# Side-chain edits to a minibinder against a Lactobacillaceae cell growth regulatory protein

The site on this Lactobacillaceae cell growth regulatory protein mixes oily and charged chemistry in a small space. One helix presents phenylalanines and a leucine beside a threonine and an arginine, a second presents a glycine, and the adjoining loops and strands carry both acidic and basic groups. A binder has to cover the nonpolar surface without leaving the polar groups short of partners.

Target sequence: MTNYIPERQDIIWLDFDPSAGSEIEKRRPAVVISHSGYSKLTNLTLVCPITNAQNNRFKRDNYLIPVNDIGDITGFVNPLQVRTYDFKVRRAIKAAEMDDATFFKVLTFVRQIVD

Starting binder, 94 residues: MNHDVRLAMRFLEMMVASASEGKLGEAAQLFKLALFASRAVEFMLKQKGDLKVAKKVREIIEKHKNTKITKESAKRIKKEFFPVLDEANKVLTQ

Structure prediction before any mutation:
Amino acid sequence: MTNYIPERQDIIWLDFDPSAGSEIEKRRPAVVISHSGYSKLTNLTLVCPITNAQNNRFKRDNYLIPVNDIGDITGFVNPLQVRTYDFKVRRAIKAAEMDDATFFKVLTFVRQIVD
Amino acid sequence: MNHDVRLAMRFLEMMVASASEGKLGEAAQLFKLALFASRAVEFMLKQKGDLKVAKKVREIIEKHKNTKITKESAKRIKKEFFPVLDEANKVLTQ
């Protein structure tokens, strides 16, 4: 086990919830939205999942933000699906840092949800 | 460098550039993102126990949070924010 604390803009692998619906309970990549101070205090991290193009039913408003390929990580961020996880329970590990331009787009959408 | 300090500074640089090109709506959005990152900086300064520098960050946020973004105000905001963010970074990175 590591003492990893998620940083805003990290791309992480983590275990997602067991799902009764279309959501799959597999390890998937996500981008970290919350800052490390929050994570240190709460053991929680806010993330947006990175999903394959098959989940493109929301394309009408162009919500999906393509991620530049980083190793095996490819797909789209859905910034409307902000999720909160205990990053230790979900075995989060850092895979990369999202590029600034893509992260700017992600953060712009997420901020509009809560601002 | 503390990550949220870096983001705040980066967004302020982008805000000034957008304002200089007449893209004032974009500049205003970039300023809101800079404020968002700066609030995280204040939070982490309080966590570290440096209430004096945290107050400086809070005060600069409060001074400008409702400032209308123009070519002139964007430059003034960046000029006023950067010394405070630099001081915050020194505390947060030891």

Nothing here is measured in a lab: the structures and the effect of each edit are computed predictions.

In the starting design, binder helix 1 meets target R8, Q9 and E97 and reaches the nonpolar patch of F103, F104 and L107. Binder helix 2 runs from target F104 and R111 to H35 and G37. Every edit is to the binder, and each variant is compared with the current lead, initially the starting design.

1. If the binder takes on H3→Y + F36→I + F43→L, its predicted engagement is severely impaired. In the current lead, H3 hydrogen-bonds to target Q9 and the R8 backbone, F36 rests on target R8 and L107, and F43 covers target H35 and G37. The variant cannot be placed reliably, and the loss cannot be assigned to any one edit.

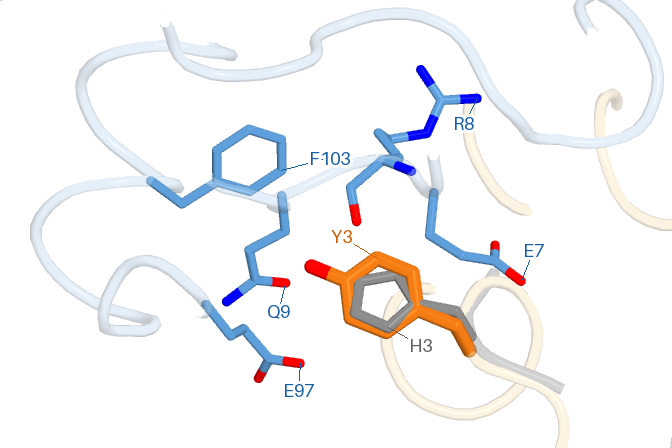
H3→Y laid onto the earlier design's pose, with the old side chain gray, the new one orange and target E7, R8, Q9, E97 and F103 blue. In every panel, a dashed line is a polar contact in that particular model; a bond that most other predictions lack is treated as absent in the text.

2. Were the binder to take on F43→I, the expected result would be a loss of binding. No dependable pose emerges, but a branched isoleucine may fit target H35 and G37 less well than a flat ring, since glycine leaves the backbone exposed.

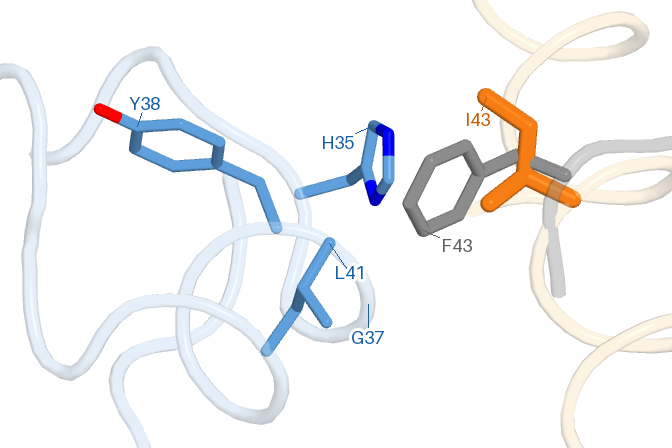
F43→I beside target H35, G37, Y38 and L41.

3. Modelling places L33→N far above the current lead. Leucine lies against target F104, L107 and R111. Asparagine still touches the first two, and hydrogen-bonds to target T108, R111 and the F104 backbone, suggesting that it satisfies polar groups that leucine cannot. Binder E26 and Q29 also gain contact with target F104, and binder K32 no longer holds its charge close to target R111. The edit is carried forward.

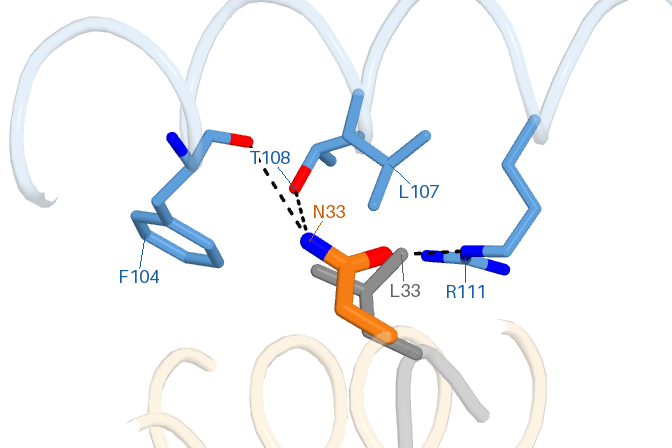
L33→N with target F104, L107, T108 and R111.

4. In the presence of R6→L, predicted binding appears greatly diminished. Leucine cannot make the arginine's salt bridge to target E97, a plausible cause, although the variant's pose is uncertain.

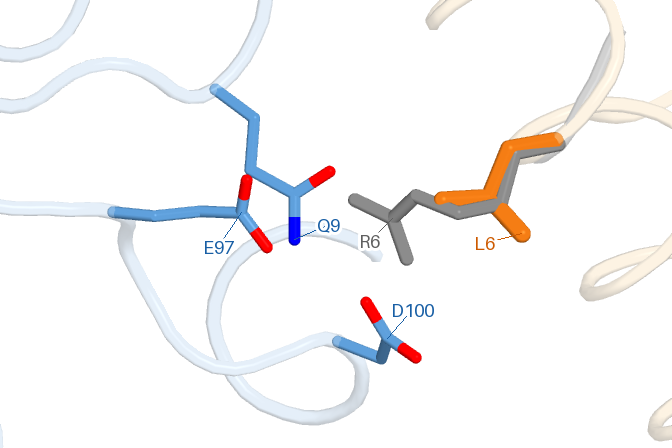
R6→L laid onto the earlier design's pose, near target Q9, E97 and D100.

5. For H3→L, the computed verdict is a much weaker binder. Its contacts are unresolved, but leucine has no polar group to replace the histidine's hydrogen bonds to target R8 and Q9.

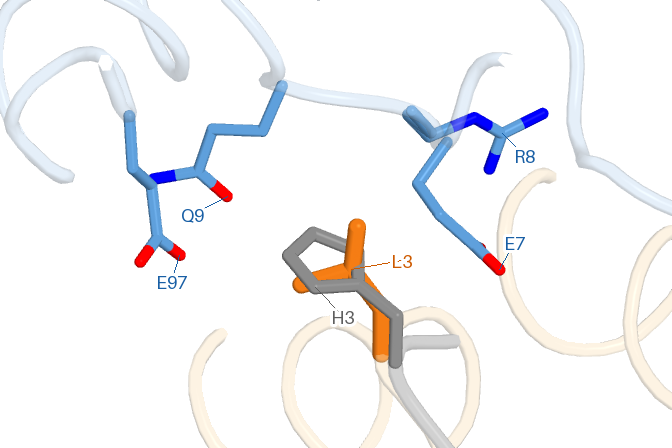
H3→L near target E7, R8, Q9 and E97.

6. If the binder takes on F36→Y, its engagement is expected to fall sharply. F36 lies against target R8, L107 and R111. The added hydroxyl may be hard to accommodate there, though no reliable pose supports that reading.

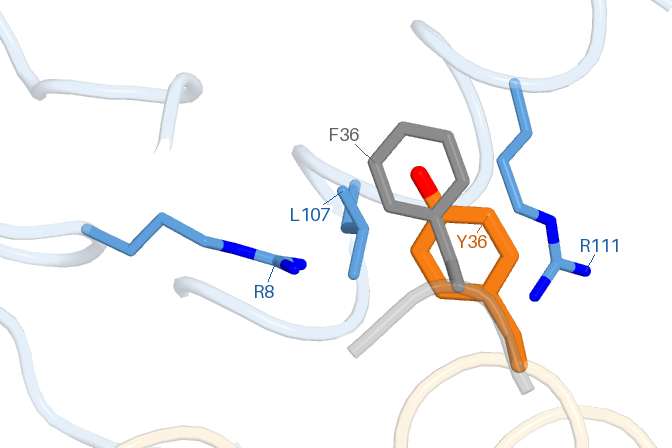
F36→Y with target R8, L107 and R111.

7. Were the binder to take on H3→Y alone, the predicted result would be a large loss of binding. The model finds no trustworthy placement. Tyrosine can hydrogen-bond, but its larger ring probably cannot reproduce the histidine's geometry at target R8 and Q9.

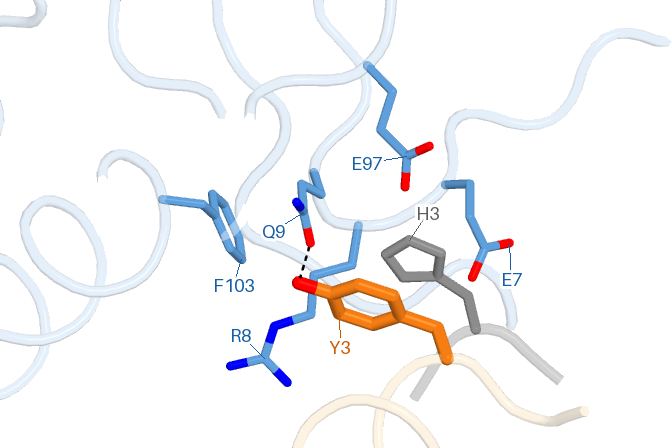
H3→Y beside target E7, R8, Q9, E97 and F103.

8. The prediction puts F43→M far below the current lead. Methionine keeps the contact with target H35 but loses the one with G37, which suggests that a flexible chain covers this surface less well than a ring.

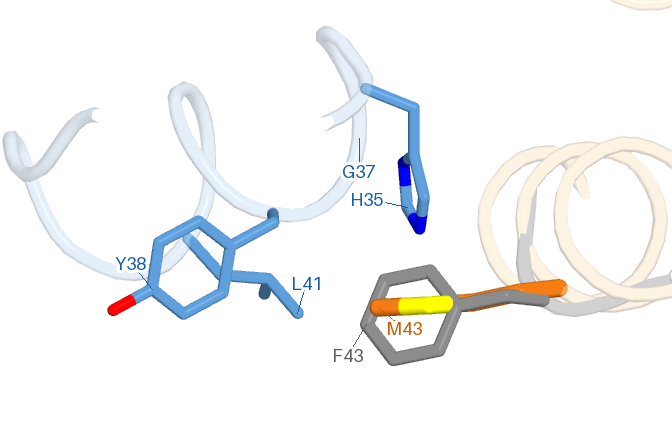
F43→M with target H35, G37, Y38 and L41.

9. With F43→Y present, modelled binding appears diminished. Tyrosine touches target H35 and G37 just as phenylalanine does, so the contacts do not explain the loss.

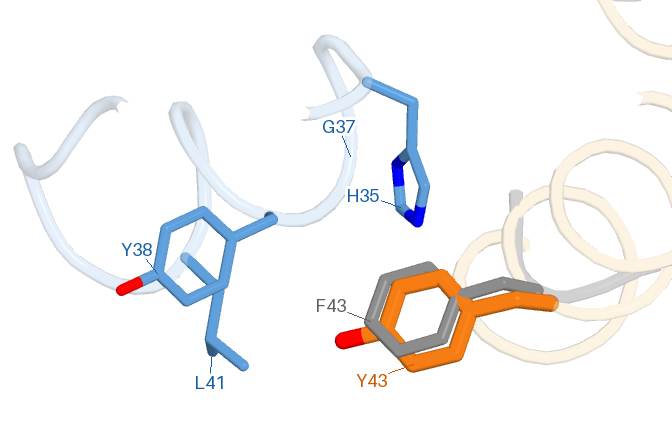
F43→Y near target H35, G37, Y38 and L41.

10. For R6→Y + F43→L + M44→G, the predicted verdict is a severely impaired binder, with no dependable pose. The edits remove the charge that pairs with target E97, the ring over target H35 and G37, and the methionine that also touches G37. Their separate costs are unknown.

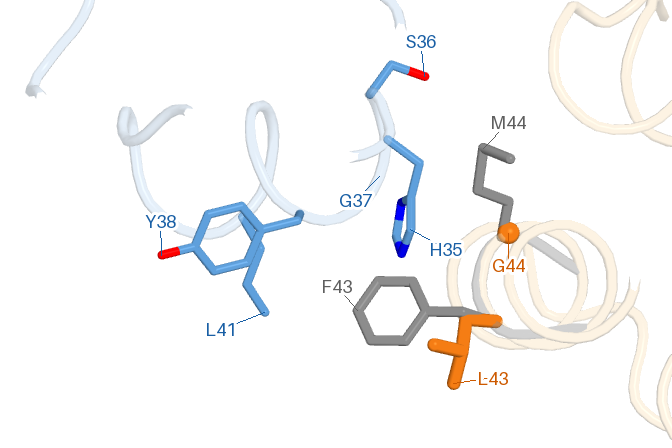
F43→L + M44→G laid onto the earlier design's pose, by target H35, S36, G37, Y38 and L41.

11. If the binder takes on L7→V + K32→Y + M44→E, its computed engagement drops steeply. The original residues touch target F103, R111 and G37 respectively, and their replacements cannot be placed with confidence. A shorter side chain at 7, a bulky ring at 32 or a poorly solvated acid at 44 could each contribute.

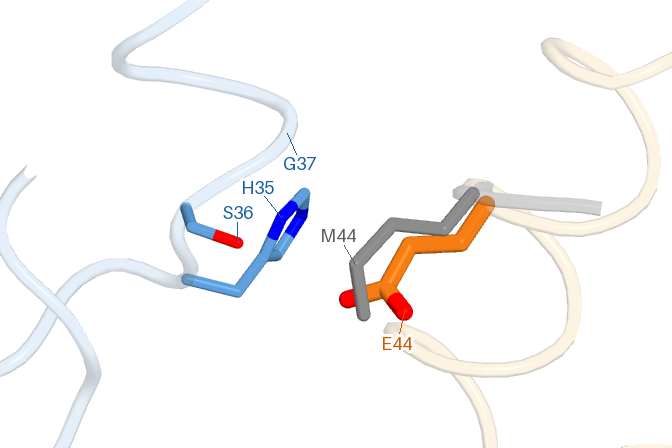
M44→E beside target H35, S36 and G37.

12. Were the binder to take on H3→R, the expected result would be improved binding. Arginine gives up the hydrogen bond to target Q9, keeps the one to the R8 backbone, and forms salt bridges with target E7, D10 and E97. Binder D4 also loses its close approach to the like-charged target E7. Pairing with this acidic cluster appears to outweigh the nearby positive charge of target K94. The edit joins N33 in the current lead.

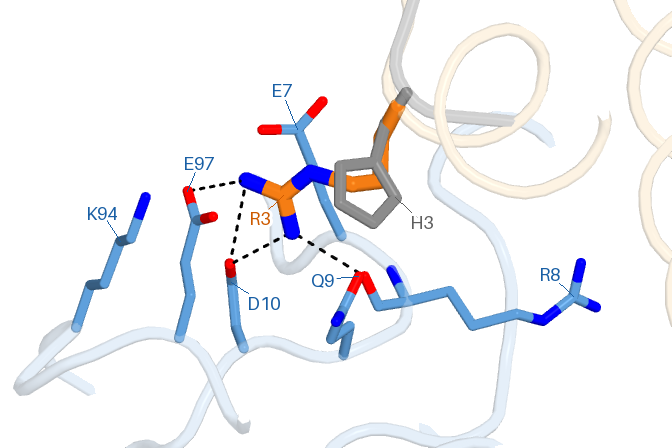
H3→R among target E7, R8, Q9, D10, K94 and E97.

13. Modelling places R6→K about level with the current lead. Lysine keeps the salt bridge to target E97. Set beside the loss with leucine, this suggests that positive charge matters more than which residue supplies it. R6 stays.

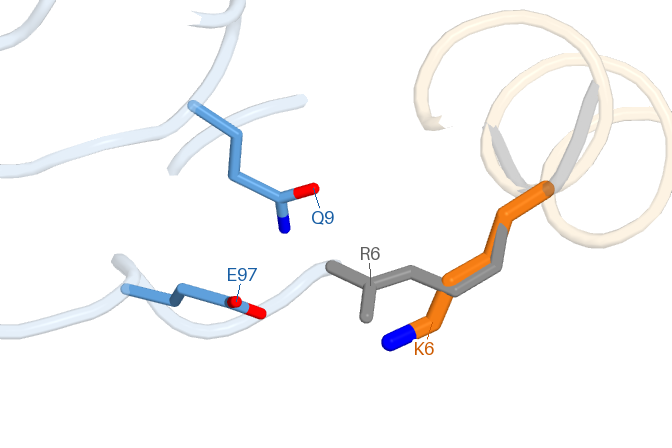
R6→K with target Q9 and E97.

14. In the presence of M14→W, predicted binding appears essentially unaffected. Tryptophan trades contact with target D100 for A101 and F104, while binder E26 loses its contact with target F104. The changes may offset each other, and M14 stays.

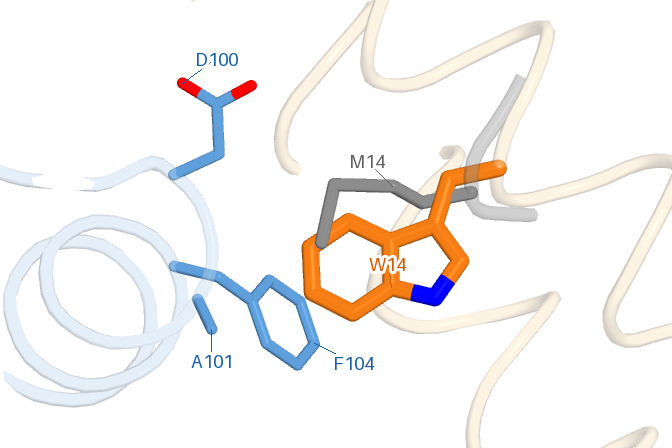
M14→W near target D100, A101 and F104.

15. For R3→W, the computed verdict is a far poorer binder. The pose is unreliable, but a neutral indole cannot replace the salt bridges to target E7, D10 and E97, and its bulk may add to the cost.

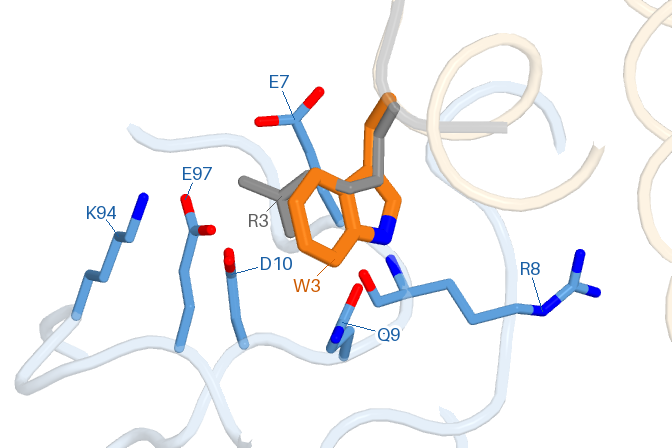
R3→W laid onto the earlier design's pose, among target E7, R8, Q9, D10, K94 and E97.

16. If the binder takes on M14→F, its engagement is predicted to be preserved. Phenylalanine rests on target D100 as methionine does, and binder R6 gains a hydrogen bond to target Q9 without evident benefit. The edit is not kept.

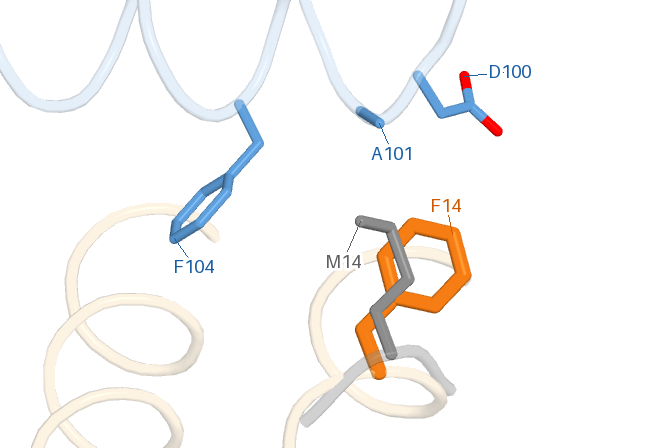
M14→F beside target D100, A101 and F104.

17. Were the binder to take on F11→M, little change in binding would be expected. Methionine keeps contact with target F104 but not L107, and binder N33 no longer packs against target F104. The ring at 11 seems dispensable, though the current lead is unchanged.

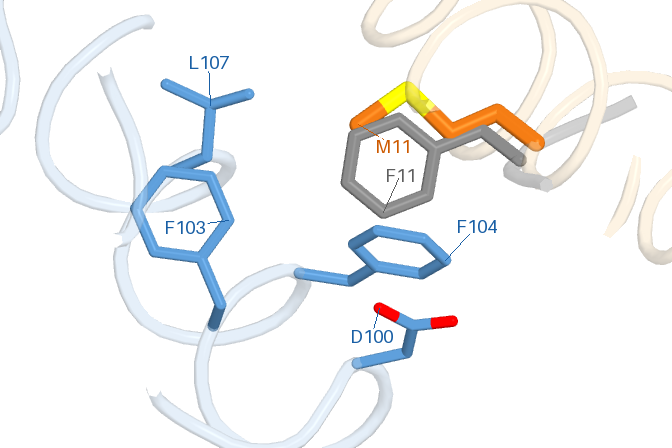
F11→M with target D100, F103, F104 and L107.

18. The prediction puts F11→A + F36→T + A37→L above the current lead. A11 retains only target F104, and T36 only target R111. L37 lies against target R8 and L107, where alanine merely grazed R8, so it may cover surface that the two rings vacate. Binder R6 switches its salt bridge from target E97 to D100 and hydrogen-bonds to Q9. Binder R3 gains packing against target R8, while binder E26 and Q29 leave target F104. No edit can be credited alone, and all three are kept.

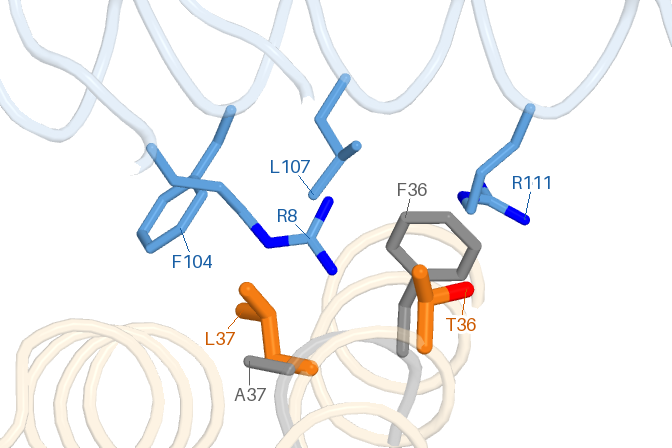
F36→T + A37→L with target R8, F104, L107 and R111.

The best design overall is variant 18, which carries H3→R + F11→A + L33→N + F36→T + A37→L. It ranks far above the start, and its interface is predicted with confidence.

Final sequence: MNRDVRLAMRALEMMVASASEGKLGEAAQLFKNALTLSRAVEFMLKQKGDLKVAKKVREIIEKHKNTKITKESAKRIKKEFFPVLDEANKVLTQ

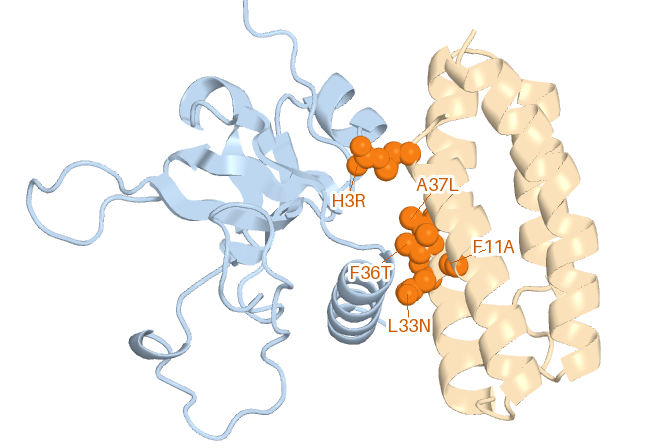
The whole final complex, with the target pale blue, the binder pale orange and the side chains that differ from the start as orange spheres.

On binder helix 1, the predictions favor positive charge facing the target's acids: arginine at 3 for target E7, D10 and E97, and arginine or lysine at 6. In the final design, binder R6 and R10 both pair with target D100. Binder positions 11 and 14 are more tolerant, at least of the nonpolar residues tried.

On binder helix 2, they favor asparagine at 33, hydrogen-bonding to target T108, R111 and the F104 backbone, and phenylalanine at 43 over target H35 and G37. Binder leucines at 7, 30 and 37 cover the target's nonpolar patch, although L37 is supported only in combination with the smaller A11 and T36.

The predictions disfavor leucine, tyrosine or tryptophan at binder position 3, leucine at 6 or 33, tyrosine at 36, and isoleucine, methionine or tyrosine at 43. Edits at 7, 32 and 44 occur only in combinations that rank far lower, so keeping L7, K32 and M44 is the cautious choice.